# Designing a minibinder for a DUF2380 protein

The target is a DUF2380 domain-containing protein from Pseudomonadota.

Target sequence: MNSVYSFLRYALIVMLLGPLPAFNASAADMSIAVLDFELNDLTLNLTANPVNPDEVERTSQIKSLLQQALLARGGYKIVEVAPKSQDQANGAFGYIYDHHDVAADLGRSVGADWIVVGRVHKGSFLFVYLKAQLINTKTKQVVGLYSVEVKGQQKKLTPKGVDHLAEQINDTIRHTPNVAPAEK

Starting binder: SLSEEERAEIRRQKREVDRQYDKLKRDWYEEDDRLDAEGNEEAKEIVFDLSLEIYLALARAYQALKRRLQ

Folding the sequences together gives this model.
Amino acid sequence: MNSVYSFLRYALIVMLLGPLPAFNASAADMSIAVLDFELNDLTLNLTANPVNPDEVERTSQIKSLLQQALLARGGYKIVEVAPKSQDQANGAFGYIYDHHDVAADLGRSVGADWIVVGRVHKGSFLFVYLKAQLINTKTKQVVGLYSVEVKGQQKKLTPKGVDHLAEQINDTIRHTPNVAPAEK
Amino acid sequence: SLSEEERAEIRRQKREVDRQYDKLKRDWYEEDDRLDAEGNEEAKEIVFDLSLEIYLALARAYQALKRRLQ
């Protein structure tokens, strides 16, 4: 054997020993879908006040805020679920939130490895809870359950609350083995 | 079984609870904004806690009056 073959064997061994722990980490972005959040106004039975249109509007902005907060952490690719697709899958208020297999199928249909299903629980004008589930679309399992309290004026504090939610989701994903692209 | 006079009084009491709820909401937003502008986080927490206690009392009163009319 000449020195060329000996060098090639060393290079092969180094590649097998050196890169396996570091280089098998995927360079591909973590693909995640975020559904529109639903407003669960628990105060409608406790006061005479109707649903607050400002709170409906604020709730409609949570998806975008969460997507931006995830992107800011790096490594994510946002995959959109069309609002019509979400509406068609959602048989009644909160249906998808209560049926994680439906959520997983919706996420897989757009090529997402992860899907977030969320809602706002309004307990009073003083506070809300941002509630969310993180679902692995391949296994159809809920891998994270979150409840972030927004204590104070929601118009001022919702972005910070959403950032805390993004942090918890990110922590879950980074501590759970990355899901390879769905089997086909 | 409630008379119509008793029902009318309960409806008046519900409207008063609703009025007190609306006042609490306005007062809290105004006071929270003032304290926030001053950077007084301790006072904001005290006002929040007091406002929450009052809200819960009003919510319980509203529910009790609502049940009496059913």

All structures and changes in binding here are computed from predicted interfaces, not measured.

## Step 1

Q: What does W28Y/F48Y/Y62F do to the starting binder?

A: The variant is superior by the score and becomes the incumbent, the design to build on. Binder Y28, in helix 1, keeps target F125, L126 and G152 but loses Q153. In helix 2, Y48 adds target G152, F62 retains the old packing, and K66 gains a hydrogen bond to target N45. No single substitution can be credited.

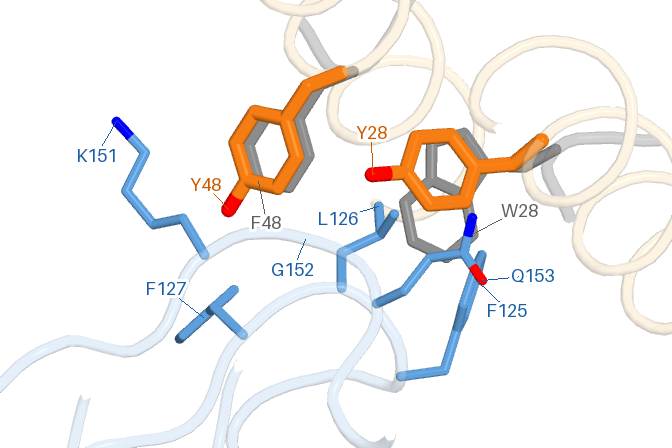
W28Y/F48Y near target F125, L126, K151 and G152, with old side chains gray, new ones orange and target residues blue. In every panel, a dashed line is a polar contact in that particular model; the text follows the consensus of the predictions, so the two can differ.

## Step 2

Q: Does removing a helix 1 charge with D22N matter?

A: The score is essentially unchanged, and the incumbent stays. Both side chains only graze target N49, which suggests the charge contributes little.

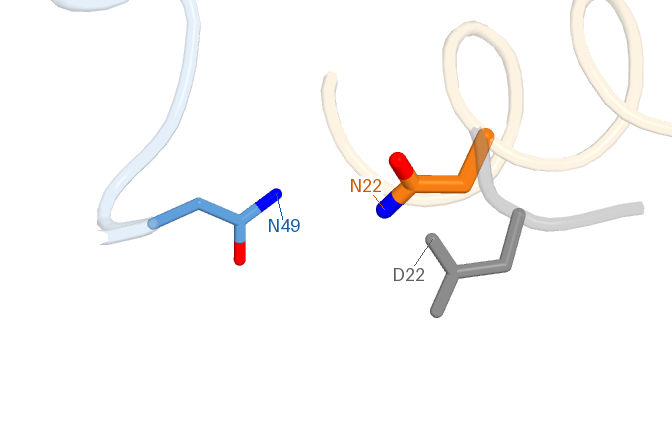
D22N beside target N49.

## Step 3

Q: How does K25R/D33K/A59L fare?

A: It is far inferior by the score. No reliable pose emerges, so the new contacts are unknown. Binder D33 forms a salt bridge with target K156 in the incumbent, and lysine could turn that attraction into repulsion.

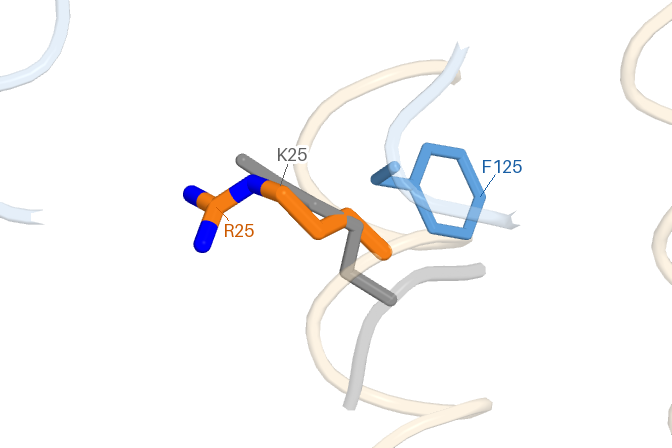
K25R beside target F125.

## Step 4

Q: What about D33Q alone?

A: By the score, this too is far inferior. Glutamine loses the salt bridge to target K156 and the hydrogen bond to target Q153. This isolates binder D33 as important, probably because its carboxylate serves both partners.

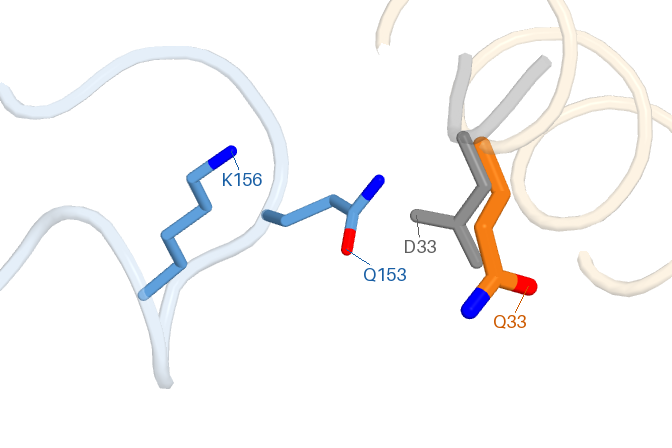
D33Q with target Q153 and K156.

## Step 5

Q: What follows from D32Q/L52Y/K66Y?

A: The design is far inferior by the score and cannot be placed with confidence. The replaced residues supply hydrogen bonds to target Q153 and N45 and packing against target L126 and F127. Disturbing any of these could contribute.

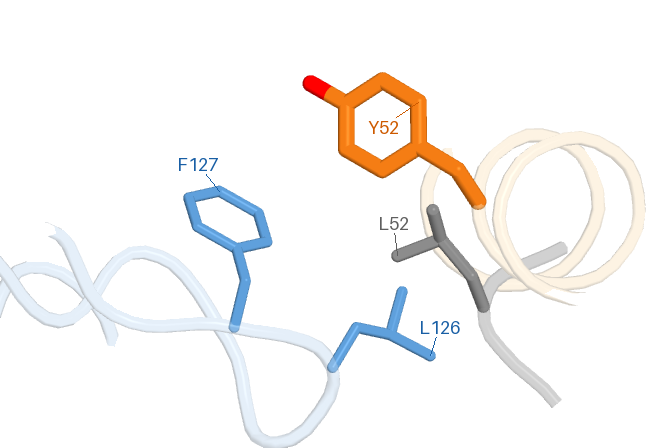
L52Y with target L126 and F127.

## Step 6

Q: How does K25H/Y48L/L52Y compare with the incumbent?

A: It proves far inferior by the score. Binder H25 and Y52 keep their predecessors' partners, while L48 gives up target L126 and G152 for F127. Losing the ring at 48 or adding bulk at 52 may be responsible, but the contacts do not settle it.

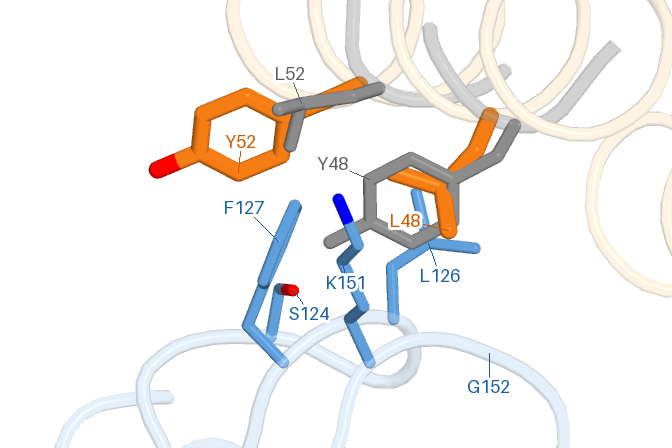
Y48L/L52Y near target L126, F127, K151 and G152.

## Step 7

Q: What happens with D32Y/D33A/L52K?

A: The score marks it far inferior. Binder Y32 and A33 make no lasting contact, and binder D36 loses its salt bridge, removing polar links to target Q153 and K156. A new hydrogen bond from K52 to target Y129 apparently cannot compensate.

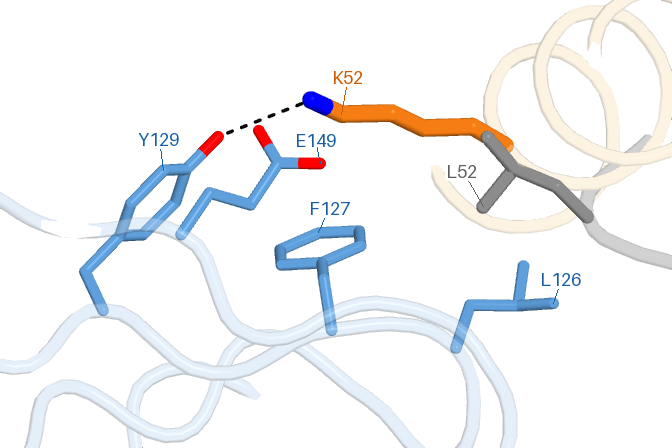
L52K near target L126, F127, Y129 and E149.

## Step 8

Q: What does shortening a helix 2 amide with Q63N do?

A: It leaves the score about level and is not adopted. Glutamine rests against target L46, whereas asparagine has no consistent partner, so that packing seems dispensable.

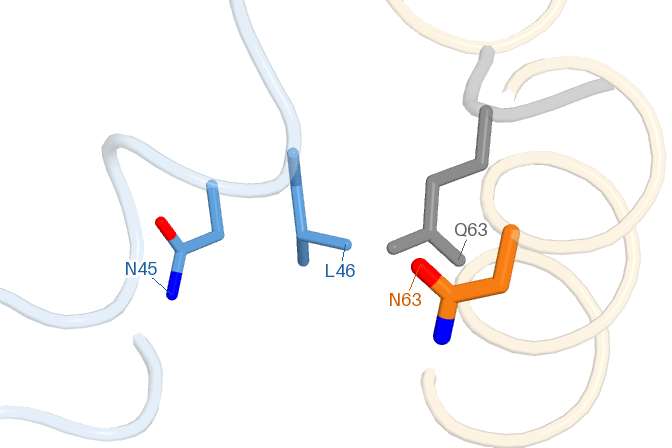
Q63N beside target N45 and L46.

## Step 9

Q: Where does D22N/K25E/L52A land?

A: This combination is inferior by the score. Binder N22 gains a hydrogen bond to target N49, and E25 still lies against target F125. Alanine at 52, however, loses target F127 and scarcely reaches L126, making lost hydrophobic packing a plausible cause.

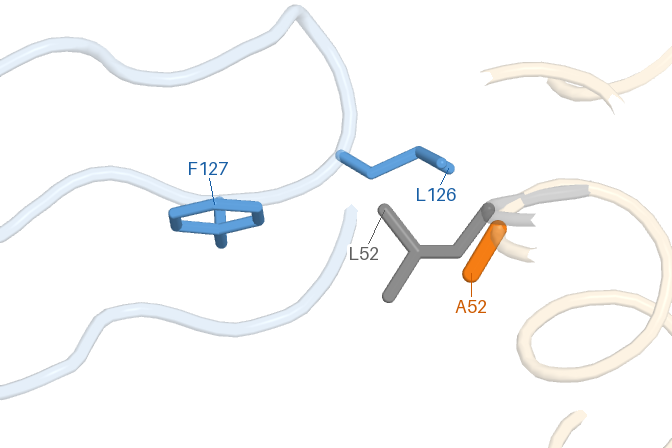
L52A with target L126 and F127.

## Step 10

Q: What is the effect of D32N, an amide for an acid?

A: The result is far inferior by the score. Binder D32 hydrogen-bonds to target Q153, which asparagine merely brushes. The two are similar in size, so the carboxylate's strength as a hydrogen-bond acceptor probably matters.

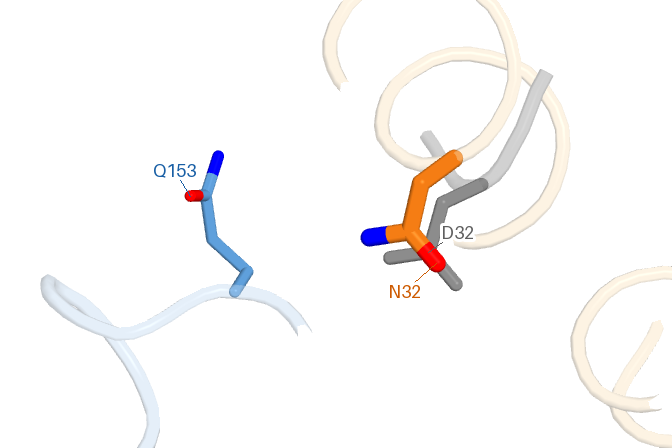
D32N beside target Q153.

## Step 11

Q: How does the binder respond to E30R/L52A/Y55A?

A: It becomes far inferior by the score. Position 30 has no stable target contact either way. The alanines give up most packing along target S124 to F127, as well as a hydrogen bond to the target G123 backbone, likely leaving helix 2 poorly anchored.

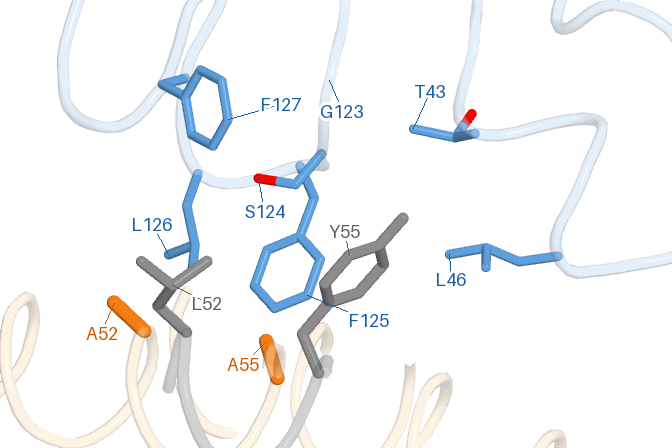
L52A/Y55A near target G123, S124, F125, L126 and F127.

## Step 12

Q: What if Y55E puts an acid in place of that tyrosine?

A: Superior by the score, this becomes the incumbent. Glutamate still packs against target S124 and F125, and trades the G123 hydrogen bond for bonds to target S124 and the F125 backbone. Unlike alanine, it has the reach and acceptor atoms to engage this loop, which may explain the gain.

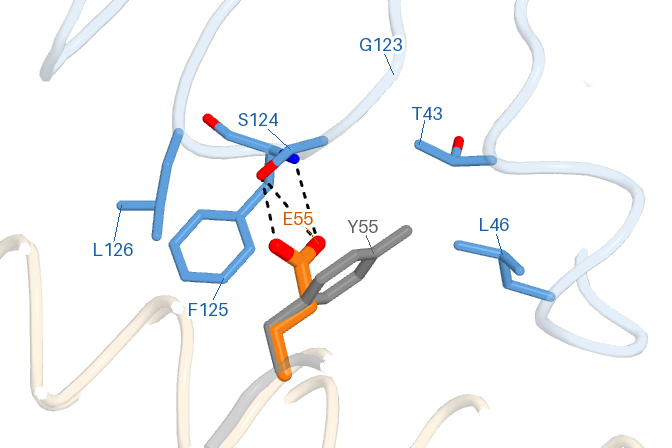
Y55E near target G123, S124 and F125.

## Step 13

Q: What comes of S51F/E55M/Q63A, all in helix 2?

A: By the score it is far inferior, and its pose is uncertain. Methionine cannot reproduce the hydrogen bonds of binder E55, alanine removes the amide bonded to the target N45 backbone, and phenylalanine might crowd target L126. These effects cannot be separated.

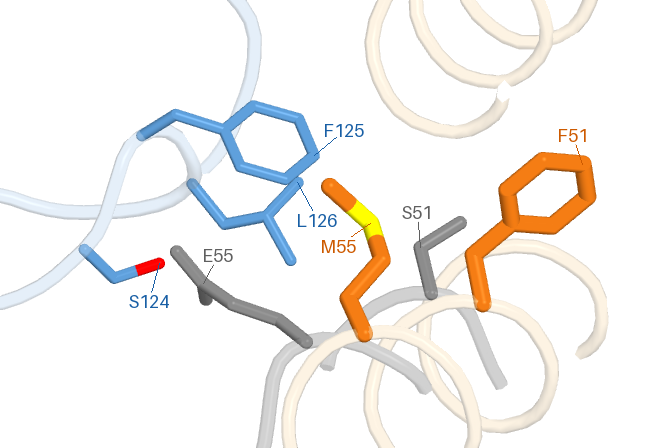
S51F/E55M laid onto the earlier design's pose, near target S124, F125 and L126.

## Step 14

Q: How does L24W/Y28Q/F62S perform?

A: It is far inferior by the score, with no dependable pose. It removes the rings covering target F125 and L126 in one patch and target L46 to A48 in another, while enlarging a neighbor of F125. Lost packing and crowding are both possible causes.

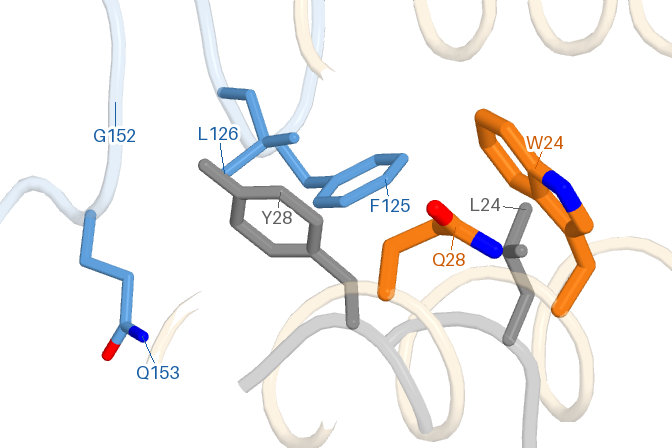
L24W/Y28Q near target F125, L126, G152 and Q153.

## Step 15

Q: What does D18S/D36E/Y48F bring?

A: A design that is superior by the score and takes over as incumbent. Where aspartate makes only glancing contact, binder S18 packs against target T47 and hydrogen-bonds to the A48 backbone. Position 36 still hardly meets target K156, and F48, the starting residue restored, keeps tyrosine's partners. Serine shows the clearest contact change, but its contribution is not isolated.

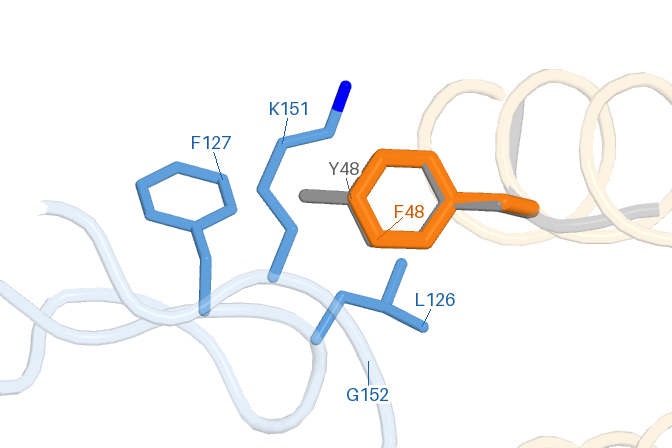
Y48F near target L126, K151 and G152.

## Step 16

Q: What does reversing a charge with K25E do on its own?

A: The score is about the same, so the incumbent keeps K25. Both side chains lie against target F125, probably through their methylene groups, which would make the charge secondary.

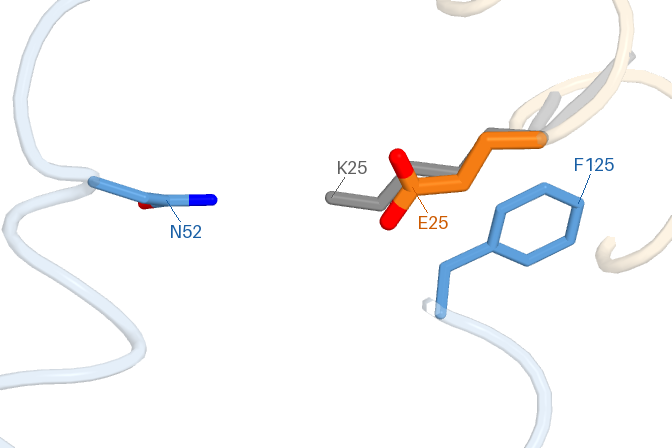
K25E with target N52 and F125.

## The resulting design

The best design comes from step 15 and is far superior to the start by the score, with a confidently predicted interface. It carries D18S/W28Y/D36E/Y55E/Y62F.

Final binder: SLSEEERAEIRRQKREVSRQYDKLKRDYYEEDDRLEAEGNEEAKEIVFDLSLEIELALARAFQALKRRLQ

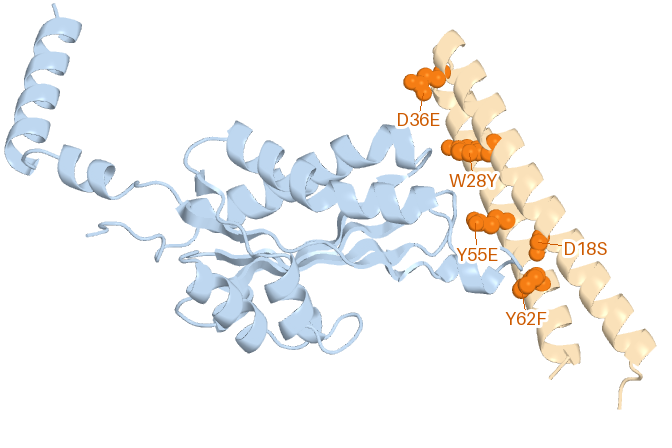
The final complex, with the target pale blue, the binder pale orange and side chains that differ from the start as orange spheres.

## What this target wants

The predictions favor aspartates at binder positions 32 and 33, both bonding to target Q153 and the latter pairing with target K156. At binder 55 they favor glutamate, which bonds to target S124 and the F125 backbone. Single substitutions support all three choices.

The evidence on packing comes mostly from combined substitutions and is less certain. Favored designs surround target F125 and L126 with binder Y21, L24, Y28, an aromatic ring at 48, a small serine at 51 and leucine at 52. The target stretch from N45 to A48 is met by an aromatic ring at binder 62 and a small hydrogen-bonding residue at 18.

Binder positions 22, 25 and 63 tolerate the single changes tried. The predictions argue against neutralizing binder 32 or 33, even with similar amides, and more tentatively against replacing L52, making 55 nonpolar, adding bulk at 24 or 51, or removing the rings at 28, 48 and 62.